# Mutating a minibinder against a STAS domain-containing protein

The target is a STAS domain-containing protein from Planctomycetia.

Target sequence: MSSDADLTNEFFQVKRHGDVAVIVPSPQVEDLPETLLQPAAELVLAPLKEDPPNQIIVDLSAVSYFGSAFITFLLRCHHLLNSRGSELVLAGVNPNIRELLRITNLEMYWALYDTAAEAISALGSAD

Starting binder sequence: SKEFDEAIDAMVEIFDMAIALLKYVKKNGGKPESKDKIKKERKKIEKMALETILKLKELLAND

Modelled complex:
């Protein structure tokens, strides 16, 4: 897959604009066990490992909750960005997900925005 | 790395505990007698999560 192509599978849509990748999980990830989520996540992450972006925005606007299998995906995105000195950004986080991130201390660790558009704007202005 | 994978596994377990706590709160959170139990469990999860996140940050920073 090329760095400019949208990557779409059943569980993730990926849009890439140069140094920024926007990953949009579908609602189907909410109930996926790790054995199904991990292969789907690898289809998304492998191209990003080959041509790493400076920033990843995960747009959770379609997701009302997620299980622990999904948290491994977010941590793998975080790990990928660490090699570039960048932070993972989340957008569209609803109150249920935000509470999970708060009690696990991840809310203090990752930048959160109300929308992907706001996240893109903030990253572009800081550039 | 083996240490990074172990830290990831720990975060998975902690996140499962957090999900279970939020389900308990949804069912029982309006009851005065559950208040201390919810607070204690939340604090336990937050402590475990902080320790694990700091370990992950350390592992990532060593590159």

All structures and binding effects described here are computed predictions, not measurements.

Mutant 1. The starting binder is the first parent sequence, and A49N/L60Q alters its second helix. A49 rests on target T104, while L60 lies against target H79 and N82, with a backbone hydrogen bond to the latter. Bearing these substitutions, the binder is predicted to bind less strongly, and the pair is dropped. No reliable bound arrangement emerges, so contacts cannot explain the loss.

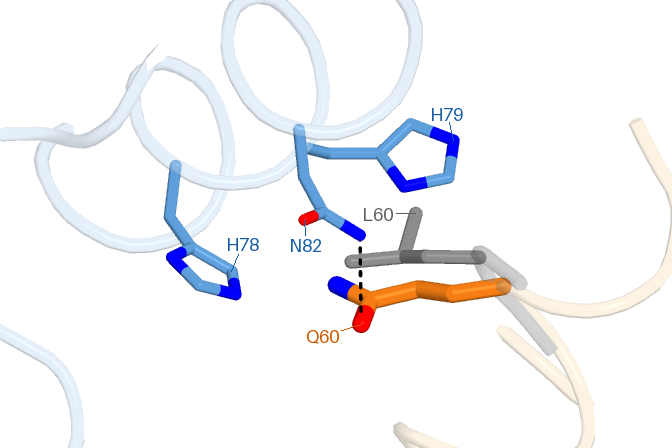
Binder mutation L60Q beside target H78, H79 and N82, with the old side chain in gray, the new one in orange and target residues in blue. Dashes in these pictures mark polar contacts in a single prediction; some don't hold up in repeat predictions, and the text doesn't count them.

Mutant 2. F15E/K57L changes both binder helices. F15, on the first, sits among target F66, G67, S68, I71, L100 and T104, whereas K57 only grazes target Y109. The predicted effect on binding: probable impairment, and a large one. The mutant cannot be placed on the target with confidence and is set aside. Burying a carboxylate in the largely nonpolar pocket around position 15 is plausibly costly, though K57L may contribute.

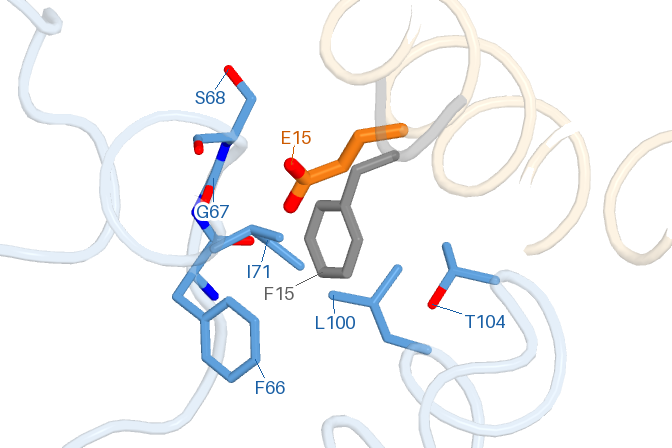
Binder mutation F15E with target F66, G67, S68, I71, L100 and T104.

Mutant 3. F15R/A18L replaces the same phenylalanine along with binder A18, which lightly brushes target L100, I103 and T104. If these mutations are made, binding is expected to be far poorer, so the parent sequence stays. The bound geometry is again uncertain. The pocket may suit a positive charge no better than a negative one, and leucine may crowd its edge.

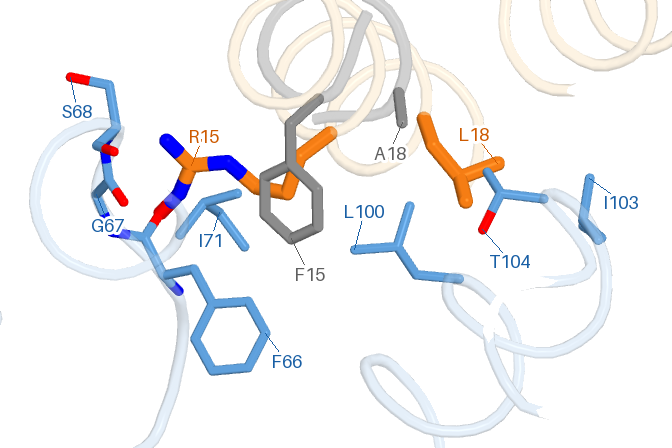
Binder mutations F15R/A18L with target F66, G67, S68, I71, L100, I103 and T104.

Mutant 4. A18Q/A49L enlarges two binder alanines: A18, at the fringe of target L100, I103 and T104, and A49, against target T104. For the modelled complex, this is a strongly affinity-reducing change, and it is not kept. There is no dependable pose to inspect, but small side chains may be what lets the helices approach the target around T104.

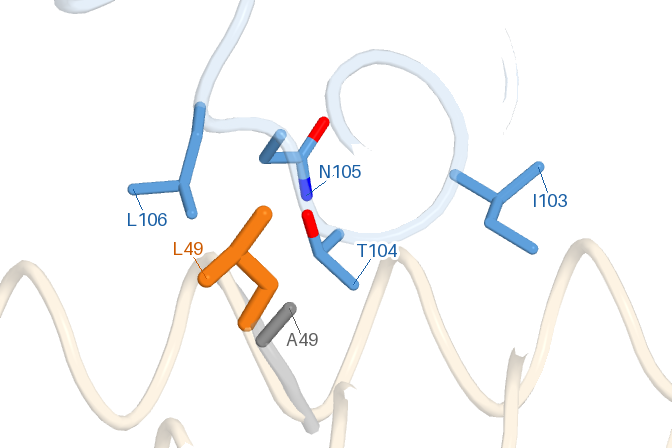
Binder mutation A49L, laid onto the pose of the parent sequence, with target I103, T104, N105 and L106.

Mutant 5. V12A/L60D changes binder V12, which contacts target S68, and L60, which meets target H79 and N82. In the presence of this pair, predicted binding appears greatly enhanced. A12 only skims target S68 and T72, but D60 hydrogen-bonds to target H78, H79 and Y109, and binder L56 settles against target L75. Aspartate probably suits this polar patch because it accepts hydrogen bonds that a leucine side chain cannot, although the two mutations are not tested apart. This mutant becomes the parent sequence.

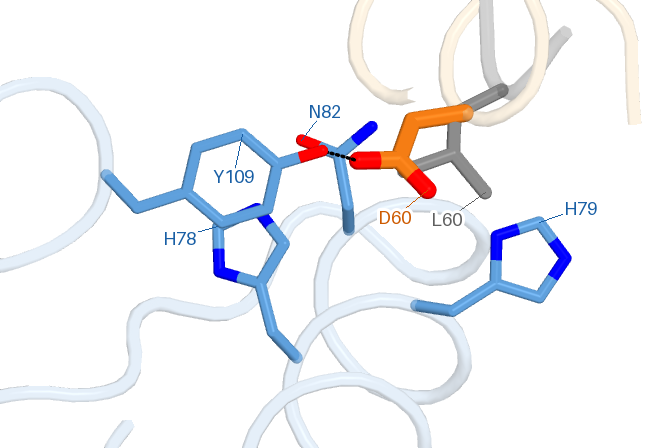
Binder mutation L60D with target H78, H79, N82 and Y109.

Mutant 6. F15S/L22A shortens two side chains on the binder's first helix. F15 occupies its pocket, now also reaching target L106, and L22 leans on target E99, L100 and I103. With these substitutions, the binder is predicted to bind less strongly. S15 retains only target S68, and A22 has no lasting contact. The lost nonpolar packing likely outweighs a new salt bridge from binder E46 to target R102. Neither mutation is kept.

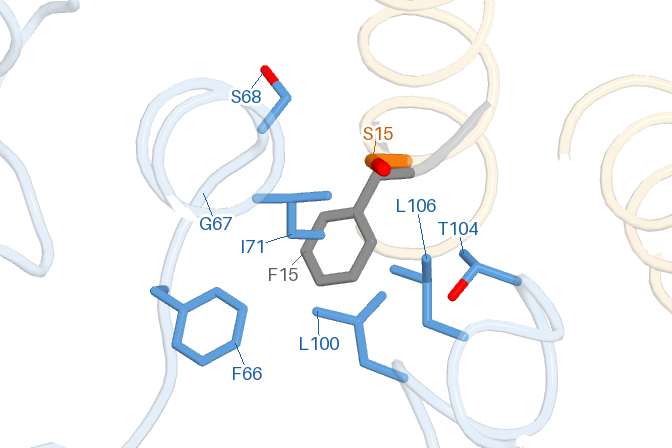
Binder mutation F15S with target F66, G67, S68, I71, L100, T104 and L106.

Mutant 7. I19M/A49S alters binder I19, which touches target L100, and A49, which touches target T104. The computed effect on binding: probably a wash. M19 adds target G67, while S49 stays against T104 and hydrogen-bonds to its backbone and to target N105. However, binder F15 loses target T104, and binder R42 loses its salt bridge to target E99 and its contact with I103. Gains and losses may cancel, and the parent sequence stands.

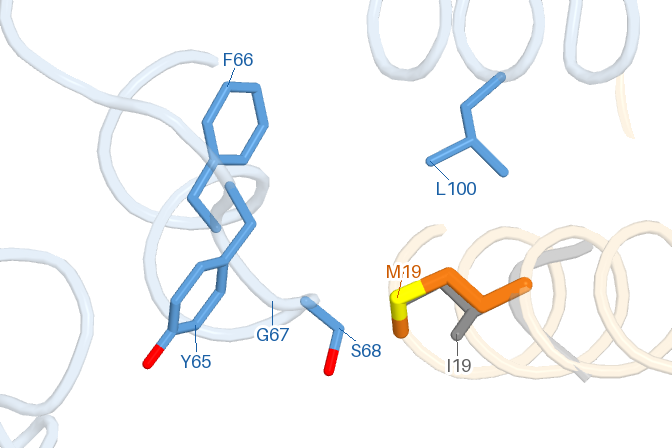
Binder mutation I19M with target Y65, F66, G67, S68 and L100.

Mutant 8. F15W/D63Q changes the binder's pocket residue and its terminal D63, which rests on and hydrogen-bonds to target H79. If both are made, binding is expected to be better. W15 keeps the phenylalanine's contacts, reaches target L101 and hydrogen-bonds to the backbone of target F66. Q63 preserves the interactions with target H79, adding a bond to its backbone and contact with target S83. The larger indole, with its NH donor, and the longer reach of glutamine may both help. Both join the parent sequence.

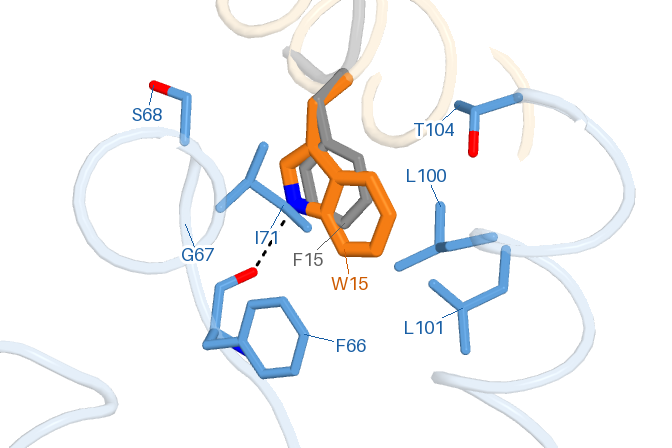
Binder mutation F15W with target F66, G67, S68, I71, L100, L101 and T104.

Mutant 9. R42Y/E46R changes two binder residues lying against target I103. R42 forms a salt bridge with target E99 but sits near the like-charged target R102, and E46 has a backbone hydrogen bond to target N105. For the modelled complex, the change is about affinity-neutral, and it is not adopted. Y42 hydrogen-bonds to target R102, and R46 adds bonds to target N105 and the R102 backbone. These gains may be offset because the salt bridge is gone and R46 now puts its own positive charge near R102.

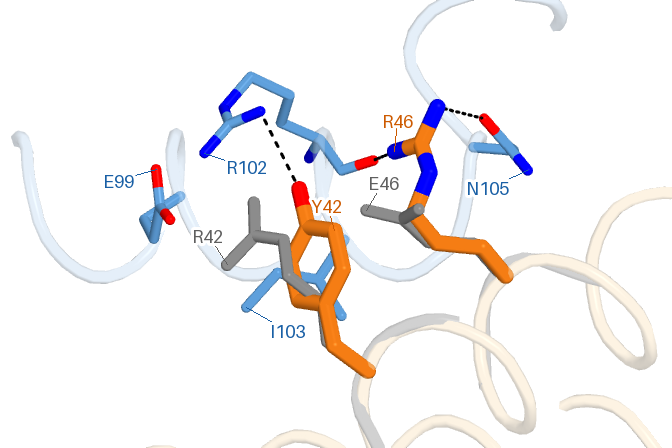
Binder mutations R42Y/E46R with target E99, R102, I103 and N105.

Mutant 10. F4K/W15I replaces binder F4, which lies on target R76 and H79, and the pocket-filling W15. In their presence, predicted binding appears diminished. K4 keeps only target H79, and I15 touches just target S68, I71 and L100, without the bond to F66. Binder I45, L56 and Q63 also lose interactions, although D9 gains a salt bridge to target R76 and I19 reaches target G67. Either mutation could be responsible, and the parent sequence is retained.

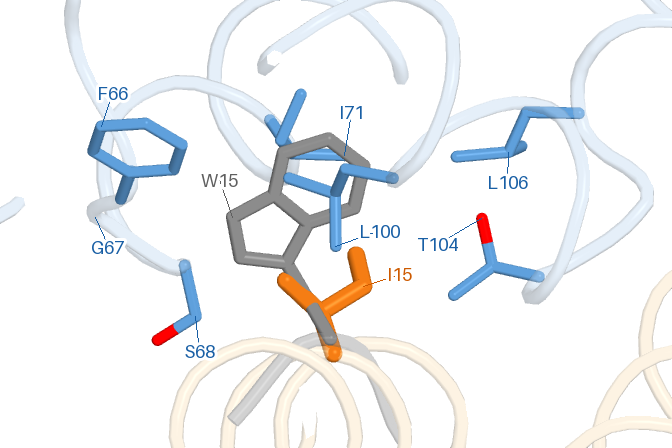
Binder mutation W15I with target F66, G67, S68, I71, L100, T104 and L106.

Mutant 11. L50K/Q63M alters binder L50, in marginal contact with target N105, and Q63, which hydrogen-bonds to target H79 and touches S83. Bearing this pair, the binder is expected to hold the target less strongly, so it is discarded. K50 remains peripheral, while M63 keeps the packing without the hydrogen bonds. Binder E46 also loses its backbone bond to target N105. The missing polar interactions offer a plausible explanation.

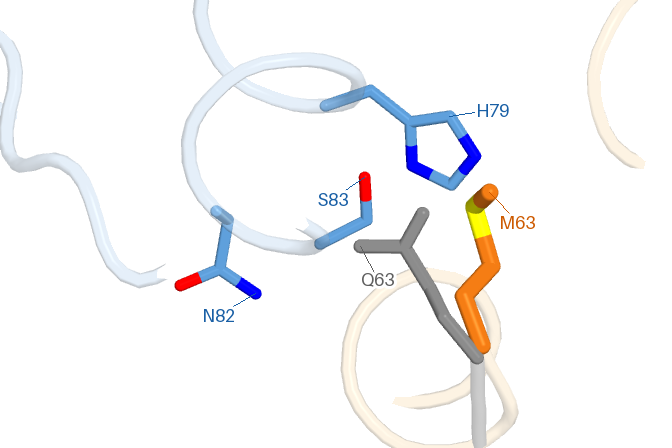
Binder mutation Q63M with target H79, N82 and S83.

Mutant 12. W15V/A49L changes binder W15, which spans the pocket from target F66 to L106, and A49, beside target T104. The prediction for binding: probable severe impairment. V15 reaches only target S68, I71 and L100. L49 still meets T104 and binder I19 gains target G67, but binder R42, I45 and E46 lose interactions with target E99, I103 and N105, respectively. An underfilled pocket may combine with a leucine that props the second helix away. The parent sequence is unchanged.

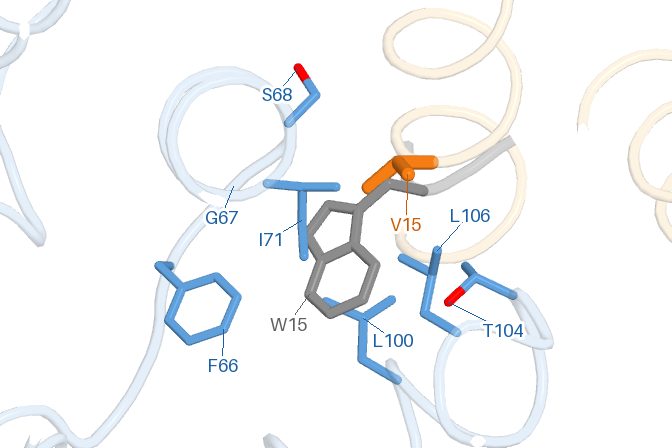
Binder mutation W15V with target F66, G67, S68, I71, L100, T104 and L106.

Mutant 13. W15N/L56V replaces the pocket tryptophan and binder L56, which contacts target L75 and Y109. In the modelled complex, this is a sharply affinity-reducing change, and it goes no further. N15 touches only target I71 and L100, V56 loses L75, and binder D60 loses its bond to target H78. A small amide is probably a poor match for the nonpolar pocket, and the shorter valine may add to the cost.

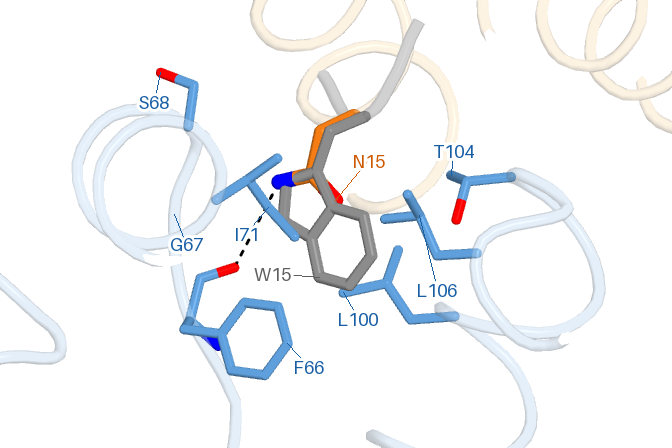
Binder mutation W15N with target F66, G67, S68, I71, L100, T104 and L106.

Mutant 14. D5A/R42E changes binder D5 and R42, which form salt bridges with target R76 and E99, respectively. With both mutations present, predicted binding appears essentially unaffected. A5 makes no stable contact. E42 lies near the like-charged E99 but pairs with target R102, as does binder E46. Because the target offers both charges here, reversing position 42 may simply exchange partners. The parent sequence stays.

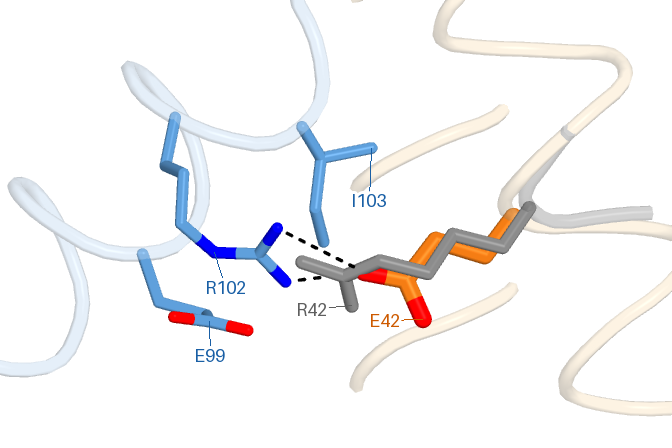
Binder mutation R42E with target E99, R102 and I103.

Mutant 15. D5Q/W15I again alters binder D5, the partner of target R76, and W15 in the pocket. Carrying these substitutions, the binder is predicted to bind with roughly unchanged strength, and they are not taken forward. Q5 scarcely reaches R76, I15 contacts only target S68, I71 and L100, and binder I45 and D60 lose their links to target I103 and H78. The contacts do not explain this tolerance. Isoleucine can apparently serve at position 15, so the loss in mutant 10 cannot be assigned to W15I alone.

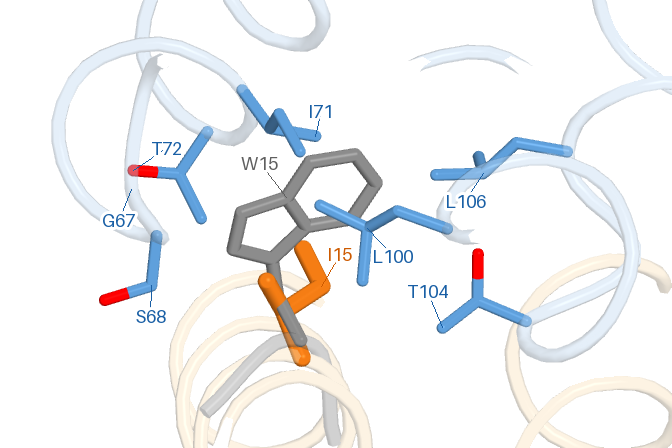
Binder mutation W15I with target G67, S68, I71, T72, L100, T104 and L106.

Mutant 16. F4I/I53V changes binder F4, against target R76 and H79, and I53, against target N105, L106 and Y109. If this pair is introduced, binding is expected to be better. I4 keeps only H79, V53 trades L106 for target M108, and binder L56 loses target L75. Smaller nonpolar side chains may let the helices seat more comfortably, but the contacts give no clear cause. Both mutations are kept.

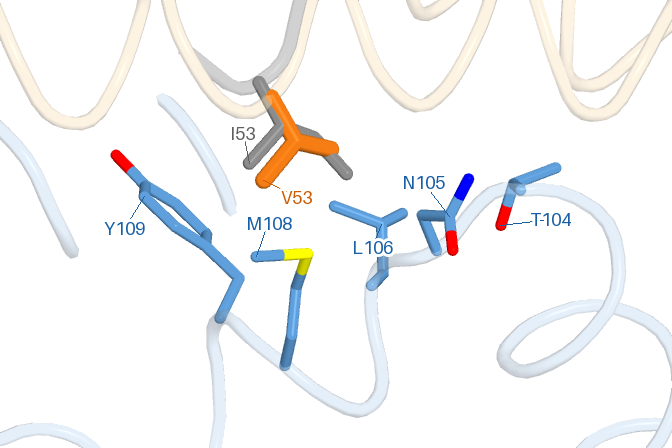
Binder mutation I53V with target T104, N105, L106, M108 and Y109.

Mutant 16 ranks highest in the series and carries F4I/V12A/F15W/I53V/L60D/D63Q relative to the start. Its interface is modelled with confidence, and its predicted binding is far better than that of the starting binder.

Final binder sequence: SKEIDEAIDAMAEIWDMAIALLKYVKKNGGKPESKDKIKKERKKIEKMALETVLKLKELDANQ

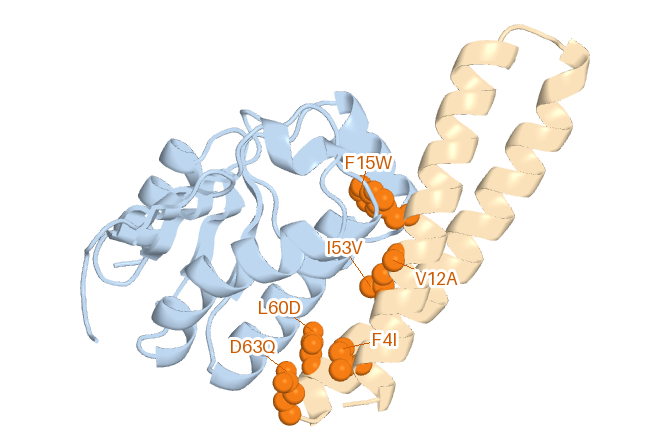
The whole final complex, with the target in pale blue, the binder in pale orange and side chains that differ from the start as orange spheres.

Against this target, the predictions favor a sizeable nonpolar side chain at binder position 15, in the pocket lined by target F66, I71, L100, L101, T104 and L106. Tryptophan makes the most extensive contacts and adds a hydrogen bond to the target backbone, while isoleucine is tolerated in one pairing. Mutants with a charged residue, a small polar residue or valine there all fare worse, although each carries a second mutation. Around the pocket, binder I8 and M11 cover target L75, and I19, L22 and I45 cover the surface formed by target L100 and I103.

Near target H78, H79 and Y109, the predictions favor hydrogen-bonding side chains, with aspartate at binder position 60 and glutamine at 63 rather than leucine and methionine. Isoleucine at 4 and valine at 53 are favored as a pair, and alanine suffices at 12. Binder positions 18 and 49, facing target I103 and T104, seem best kept small: serine is tolerated at 49, but every mutant with a bulkier residue at either site has poorer predicted binding. Rearranging charges opposite target E99 and R102 brings no computed advantage.